Fitting a nanobody to a DUF4180 domain protein

The surface this nanobody is modelled to cover, on a DUF4180 domain-containing protein from Cytophagales, takes in helices, strands and the loops between them, with a mix of nonpolar, polar and charged side chains. Every structure and effect below comes from a prediction of the interface, not from a measurement.

Target sequence: MNHSLHNINGQVIAELHANGTIIRDAQQFLEIMMNLPADKMVIHQACIDESFFDLRSGLAGEILQKVVNYSRQLGIVGDFSSYESKSLRDFIRESNKSNTVVFVSTLGDALKRLSA

Starting nanobody: EVQLVESGGRLVRTGGSLRLSCAASGRTSSIKDYGWFRQAPGKEREVVAAINAANGNTWHADFVKGRFTISRDNAKNTVYLQMNSLKPEDTAVYYCAARASIGSSGLVEVYWGQGTQVTVSS

Computed backbone of the complex, before any changes:
Amino acid sequence: MNHSLHNINGQVIAELHANGTIIRDAQQFLEIMMNLPADKMVIHQACIDESFFDLRSGLAGEILQKVVNYSRQLGIVGDFSSYESKSLRDFIRESNKSNTVVFVSTLGDALKRLSA
Amino acid sequence: EVQLVESGGRLVRTGGSLRLSCAASGRTSSIKDYGWFRQAPGKEREVVAAINAANGNTWHADFVKGRFTISRDNAKNTVYLQMNSLKPEDTAVYYCAARASIGSSGLVEVYWGQGTQVTVSS
Repeated sequence: MNHSLHNINGQVIAELHANGTIIRDAQQFLEIMMNLPADKMVIHQACIDESFFDLRSGLAGEILQKVVNYSRQLGIVGDFSSYESKSLRDFIRESNKSNTVVFVSTLGDALKRLSA
Repeated sequence: EVQLVESGGRLVRTGGSLRLSCAASGRTSSIKDYGWFRQAPGKEREVVAAINAANGNTWHADFVKGRFTISRDNAKNTVYLQMNSLKPEDTAVYYCAARASIGSSGLVEVYWGQGTQVTVSS
């Protein structure tokens, strides 16, 4: 699994690197989560299938369930400002109230949130 | 360190059952998760089932749901895969994996067993 490790405030965070979309369902996400050498992980928006951002697909709910059930933390780095769905914006806002799953615009912000 | 030893793989007939075992030793108190993976000839390794070592929550891949069950005996540090209604497409080397924490930083090590062969004949 291609990744970088970041050590911020004594916390190790794995940043996933991929060429294009490699997470198309919850099984692929679990495989990645089980293979990374850290409990805290960052993925970039381009690595995850666009259906994640359509809440009707169920993919976001399934992935967040895996993060919670396995006591992990996840940062998703990307640009979410173009999504017009109210339910998606509400979902992102609610998720950002904690540090379990955060949606941020930069790697630096993700690393700050996951190391707090 | 953590060592994992799989056992129980053998030849079985279609429709048969088999239980795989994965005995963990070493720093087993640091293990956070176990998983069963399989790899068929010419295919990529794929996750079959997983179990959270702390709360016992399990997950099973759709292609084995209803047929395979992961479980754990906490006292023996052993994880099992009960395999029922076996099909020829279940033929693979099955690997046990464990993710163990290193200190409090969130760093984990991933340990693998050497694998056990399951062959399902038609």

Residues are numbered sequentially along each chain, not by an antibody scheme. All mutations are in the binder, and each design is made from the parent sequence, meaning the best one so far.

1. G106F and V108F, both in CDR3, seem to hurt predicted binding. Neither the starting nanobody nor this design settles into a reliable position on the target, so contacts cannot explain the drop. Two aromatic rings add considerable bulk to the loop, and one displaces a flexible glycine, but either mutation could be responsible.

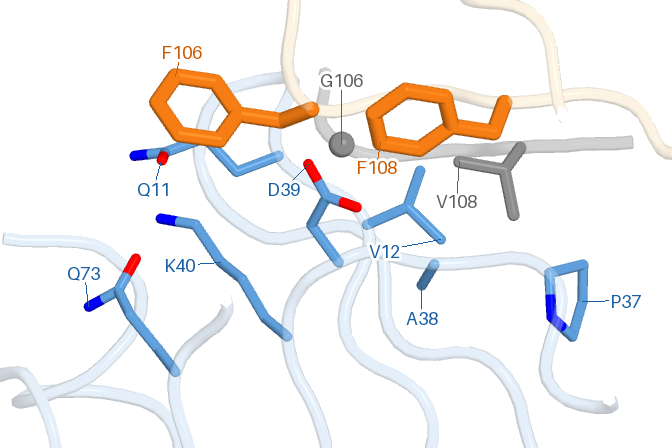
G106F and V108F, with old side chains in gray, new ones in orange and target residues, including Val12, Pro37 and Asp39, in blue. Throughout, dashed lines are the polar contacts of just the one model drawn; the text follows the consensus of the predictions, so the two can differ.

2. Following L107Y in CDR3, predicted binding is essentially unaltered. Trading an aliphatic side chain for a larger aromatic one leaves the placement of the binder uncertain, and the starting nanobody remains the parent sequence.

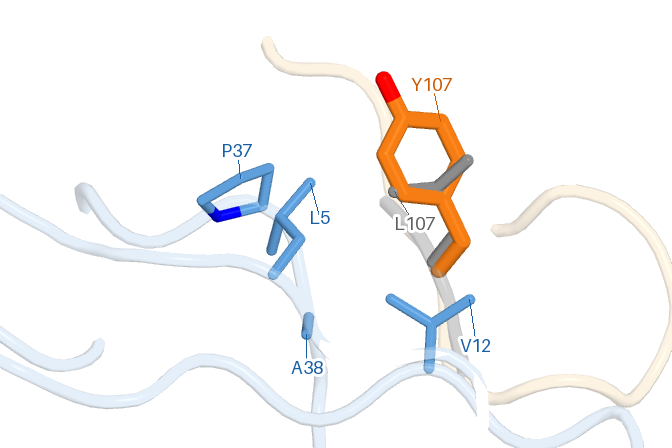
L107Y beside target residues Leu5, Val12, Pro37 and Ala38.

3. With K32R in CDR1, the nanobody is expected to bind much as before. Arginine keeps the positive charge and long reach of lysine, so a neutral result is chemically plausible, though there is no dependable complex to inspect. Lys32 stays.

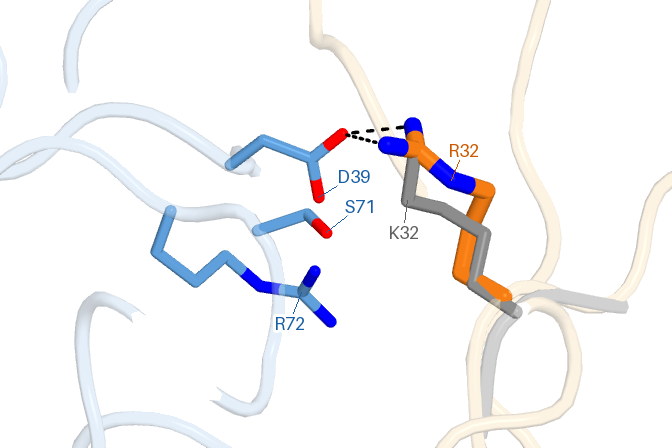
K32R with target residues Asp39, Ser71 and Arg72.

4. Consider L107I in CDR3: relative to the parent sequence, the modelled affinity is lowered. Isoleucine is the same size as leucine but branches closer to the backbone, which might restrict the loop. With the docking unresolved, that is only a guess.

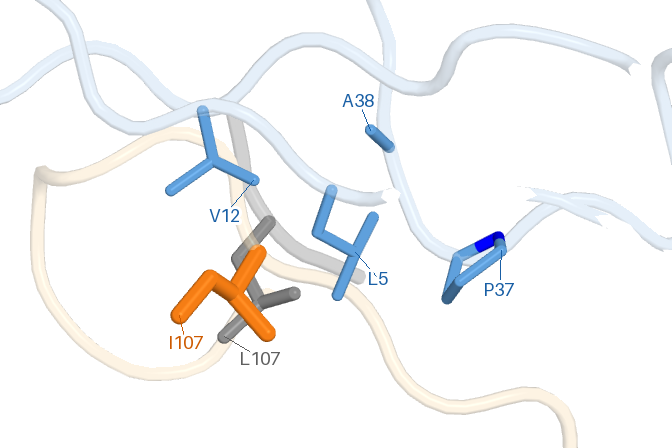
L107I near Leu5, Val12 and Pro37 of the target.

5. For D33R in CDR1 with L107T in CDR3, the computed result is weaker binding. One mutation reverses a charge, and the other makes a hydrophobic side chain smaller and more polar. No trustworthy contacts are available to separate their effects, and both are dropped.

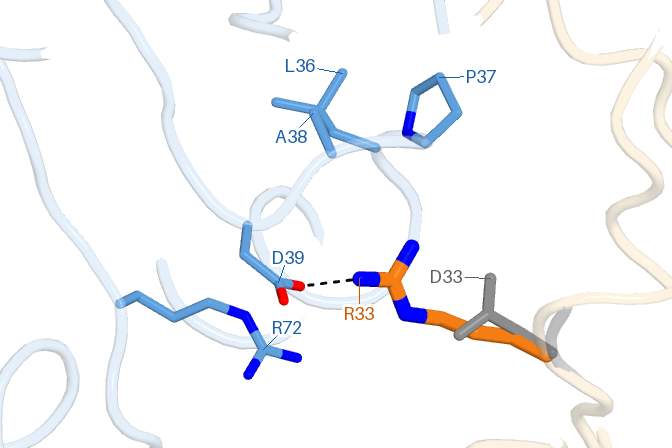
D33R, with the old binder laid onto the new pose, near target residues Pro37, Asp39 and Arg72.

6. D33K, on its own, appears to harm predicted binding. The binder's position is again uncertain. Both designs that put a positive charge at this CDR1 position have lost ground, which suggests that the acidic side chain is worth keeping.

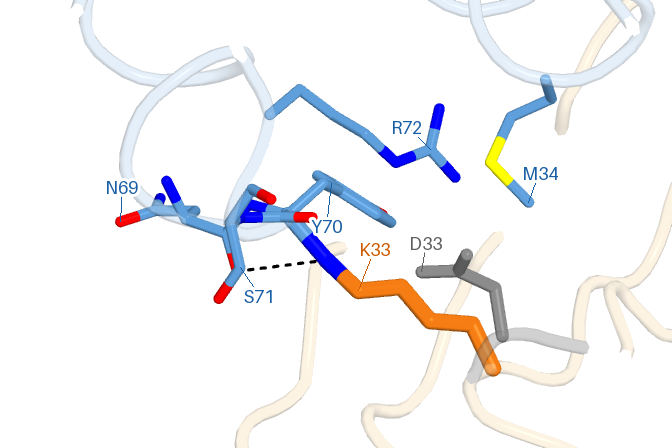
D33K with target residues Met34, Tyr70 and Arg72.

7. After S105D in CDR3, predicted binding is enhanced. A well-defined complex now emerges, in which Asp105 lies against the target's Val12 and forms a backbone-to-backbone hydrogen bond with it. Serine has the same backbone groups, so aspartate may help by favoring a loop shape that can pair with this target strand. This design becomes the parent sequence.

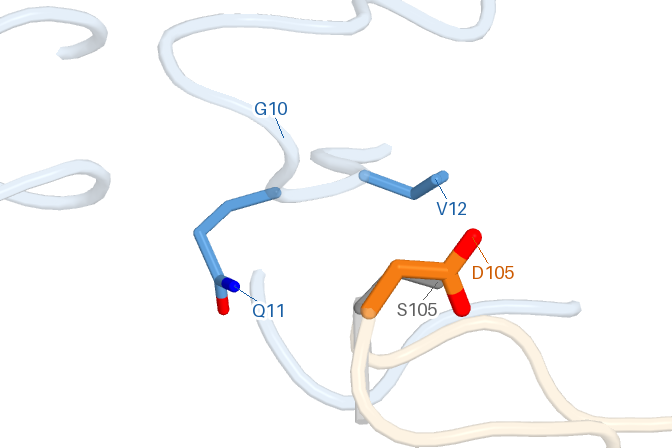
S105D alongside target residues Gly10, Gln11 and Val12.

8. Carrying N52W in CDR2, the nanobody is predicted to bind less readily. In the parent sequence, Asn52 hydrogen-bonds to the backbone of the target's Asn69 and rests against target Tyr70. With tryptophan, the complex is no longer reliably placed. A small amide suits close approach to a backbone, and a bulky indole probably cannot reproduce that fit.

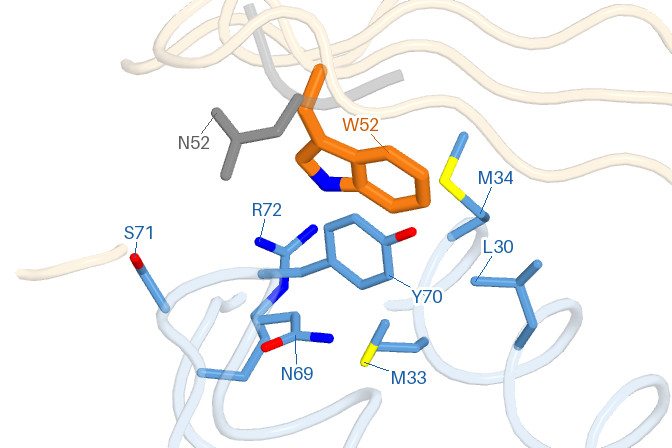
N52W among target residues Met34, Asn69, Tyr70 and Arg72.

9. Take A50M in CDR2 together with V110L in CDR3: the modelled affinity falls far below that of the parent sequence. Ala50 had nestled against the target's Tyr70 and hydrogen-bonded to it through its own backbone, while Val110 contacted target Asn35. The new design has no dependable docking. Methionine may crowd the tyrosine, although the leucine could also contribute.

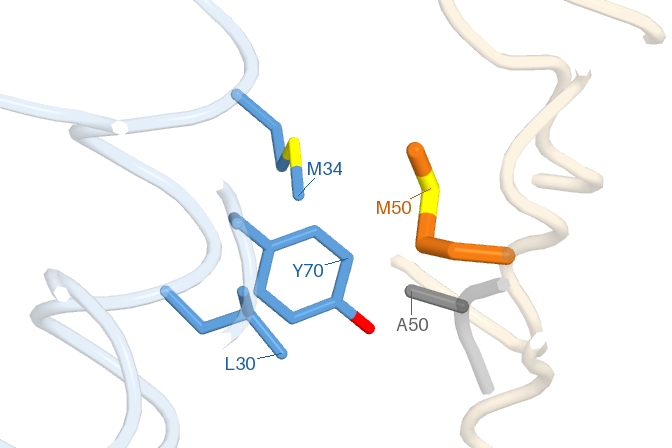
A50M with Leu30, Met34 and Tyr70 of the target.

10. I102V and V108L, both in CDR3, are computed to give tighter binding. Position 102 makes no consistent target contact with either side chain. Leu108 keeps valine's backbone hydrogen bond to the target's Pro37 and extends its packing from that proline to Ala38 and Asp39 of the same loop.

The gain comes despite apparent costs: binder Arg99 loses its salt bridge to target Asp39, and binder Lys32 leaves that aspartate and sits near the like-charged target Arg72. Both mutations are carried forward, though this design alone cannot divide the credit.

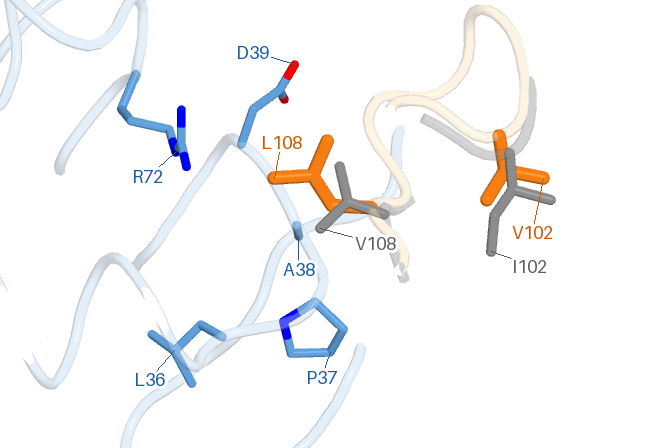
V108L and I102V, with target residues Pro37, Ala38, Asp39 and Arg72.

11. The reversion L108V seems to weaken predicted binding. Valine still holds the target's Pro37 and Ala38 but falls short of its Asp39. Binder Gly106 loses a backbone hydrogen bond to that aspartate, and binder Leu107 comes away from the proline. Restoring the Arg99 salt bridge does not compensate. Because Val102 is unchanged, this isolates a benefit from Leu108, probably its longer reach along the target loop, and leucine stays.

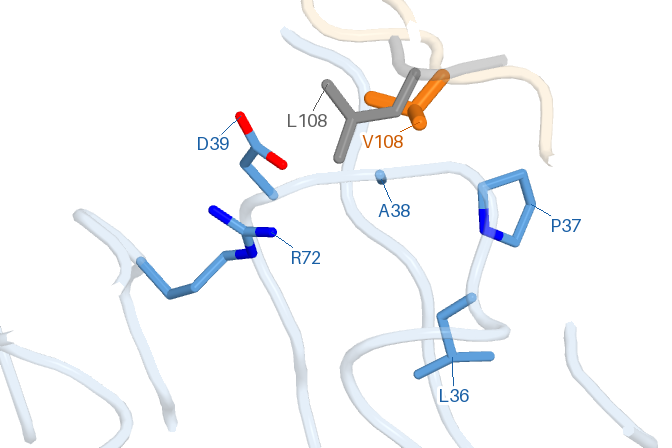
L108V beside target residues Leu36, Pro37, Ala38 and Asp39.

12. Following D105R and G106E in CDR3, modelled binding is reduced. Arg105 gives up the backbone pairing with the target's Val12 and only grazes its Asn7. Glu106 gains a salt bridge to target Lys40 but lacks glycine's backbone bond to target Asp39. The backbone pairing appears to be worth more than the new charge pair, and neither mutation is kept.

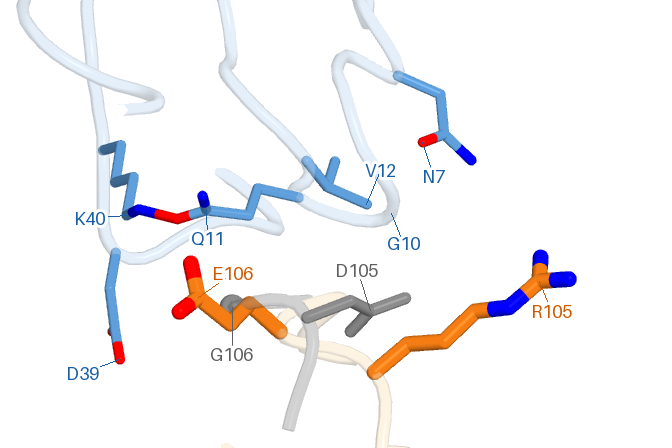
D105R and G106E with target residues Asn7, Val12, Asp39 and Lys40.

13. With T58A in CDR2 and V110I in CDR3, the nanobody is expected to bind more readily. Position 58 only brushes the target's Tyr70, before and after. Val110 had marginal contact with target Met34, whereas Ile110 sits against target Asn35. The extra carbon may fill space beside this helix, but the mutations are not tested separately. Both enter the parent sequence.

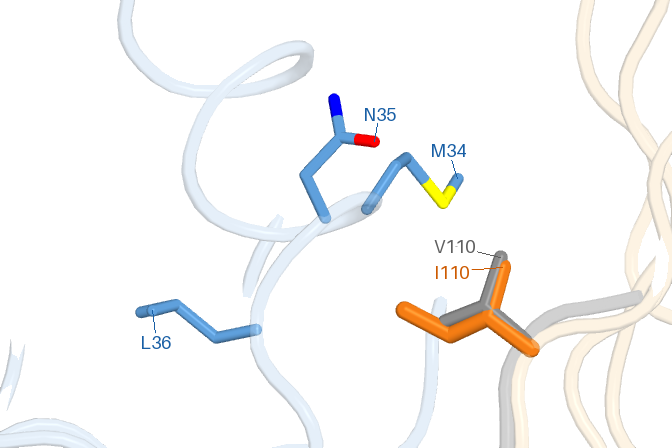
V110I near Met34, Asn35 and Leu36 of the target.

14. Consider R99F and D105Q in CDR3: predicted affinity is sharply lowered. Phe99 still lies against the target's Met34 and removes a positive charge near its Arg72, but loses arginine's hydrogen bond to the methionine backbone. Gln105 keeps the backbone bond to target Val12 while losing the packing there. Either the rigid ring or the looser strand contact could be costly, and the contacts do not settle which.

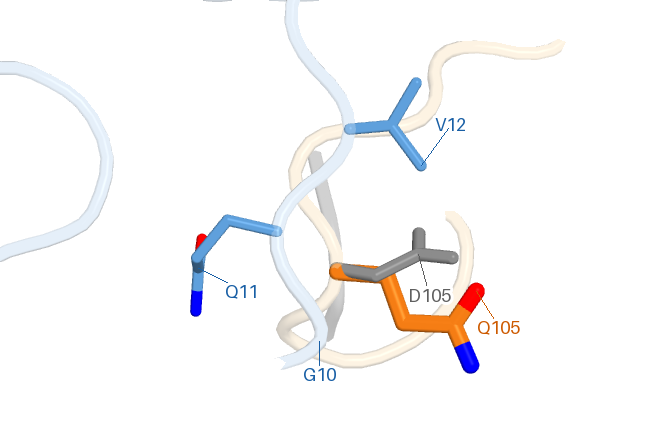
D105Q beside target residues Gly10, Gln11 and Val12.

15. For R99A in CDR3, the calculation gives tighter binding. Alanine gives up arginine's packing and hydrogen bond at the target's Met34 and only skims target Arg72. Binder Ala50 now reaches that methionine, while binder Leu107 loses contact with target Pro37.

Relief of charge repulsion is a plausible reason. Phenylalanine removed the charge too, however, so either small size also matters or D105Q masked the benefit in design 14. R99A is carried forward.

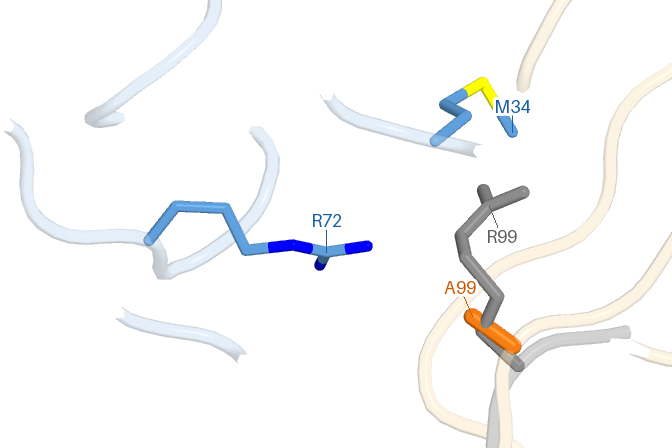
R99A with the target's Met34 and Arg72.

16. A54G in CDR2 seems not to matter for predicted binding. Neither residue makes lasting contact with the target, so removing the methyl group presumably costs the interface little. The parent sequence keeps Ala54.

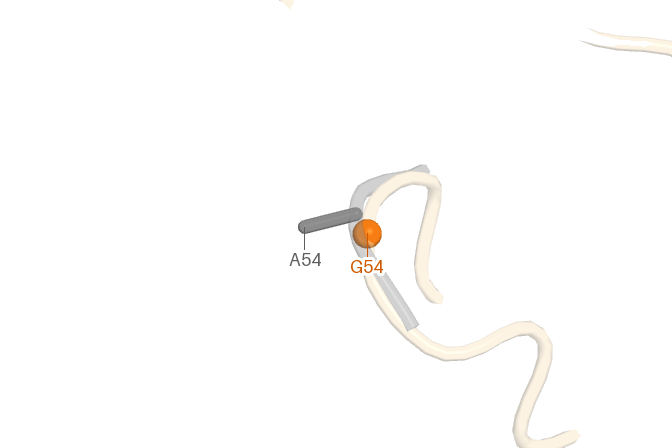
A54G, with no target residue close enough to be drawn.

17. After D105L and L107G in CDR3, computed binding is greatly reduced. Leu105 retains the backbone bond to the target's Val12 but shifts its packing to target Gly10 and Gln11. Leu107 had also covered that valine, which Gly107 hardly reaches. Elsewhere, binder Asp33 replaces Ala50 against target Met34. Lost hydrophobic cover and a more flexible loop are reasonable explanations, though neither mutation is isolated.

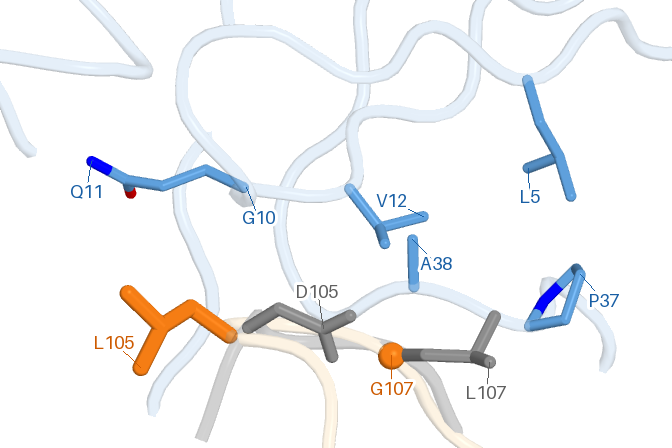
D105L and L107G among target residues Gly10, Gln11, Val12 and Pro37.

18. Carrying Y34H in CDR1 and L108P in CDR3, the nanobody is predicted to bind far less readily. Binder Tyr34 had only a glancing contact with target Met34, whereas Leu108 lay along the target's Pro37 to Asp39 and paired with the Pro37 backbone. The complex now becomes uncertain. Proline lacks an amide hydrogen and constrains the backbone, making it the likelier cause, but an effect of His34 cannot be excluded.

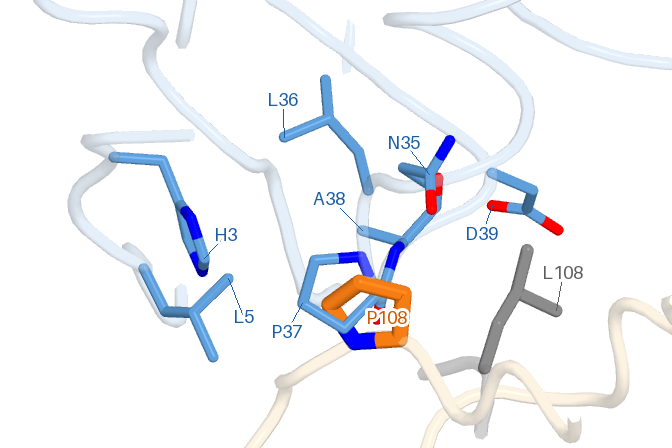
L108P, with the variant laid onto the earlier design's pose, near target residues Pro37, Ala38 and Asp39.

The best sequence overall is design 15, which carries T58A, R99A, I102V, S105D, V108L and V110I. It is predicted to bind far better than the starting nanobody, with a confidently modelled interface.

Final nanobody: EVQLVESGGRLVRTGGSLRLSCAASGRTSSIKDYGWFRQAPGKEREVVAAINAANGNAWHADFVKGRFTISRDNAKNTVYLQMNSLKPEDTAVYYCAAAASVGSDGLLEIYWGQGTQVTVSS

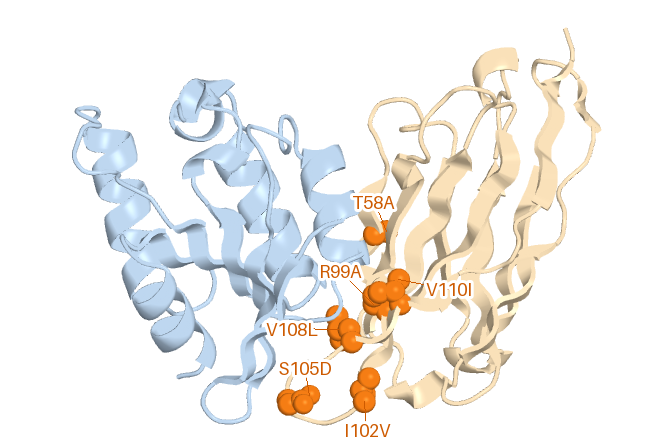
The whole final complex, with the target in pale blue, the binder in pale orange and side chains that differ from the start as orange spheres.

For this target, the predictions favor a CDR3 that pairs backbone to backbone: Asp105 with target Val12, Gly106 with target Asp39, and Leu108 with target Pro37. Leucines at 107 and 108 add packing over the target's Val12 and its Pro37 loop, respectively. Aspartate at 105, leucine at 108 and a small, neutral alanine at 99 each have support from a single mutation, while Ala58, Val102 and Ile110 are supported only in combination.

Around the target's Tyr70, the models favor keeping Ala50 small, Asn52 compact and polar, and Asp33 acidic, where it forms a salt bridge with target Arg72. Binder Lys32 pairs with target Asp39 in the final complex. Binder Val47, Trp59 and Phe63 add hydrophobic contact with the target's helical surface around Gln27, though none was varied.

The predictions argue against a positive charge at binder position 33, a bulky ring at 52, arginine at 99 and shortening Leu108. Paired mutations also caution against bulk at 50, replacing Gly106, stripping the side chain from 107 and placing proline at 108. Designs that gain a salt bridge while losing CDR3 backbone pairing are expected to bind more weakly.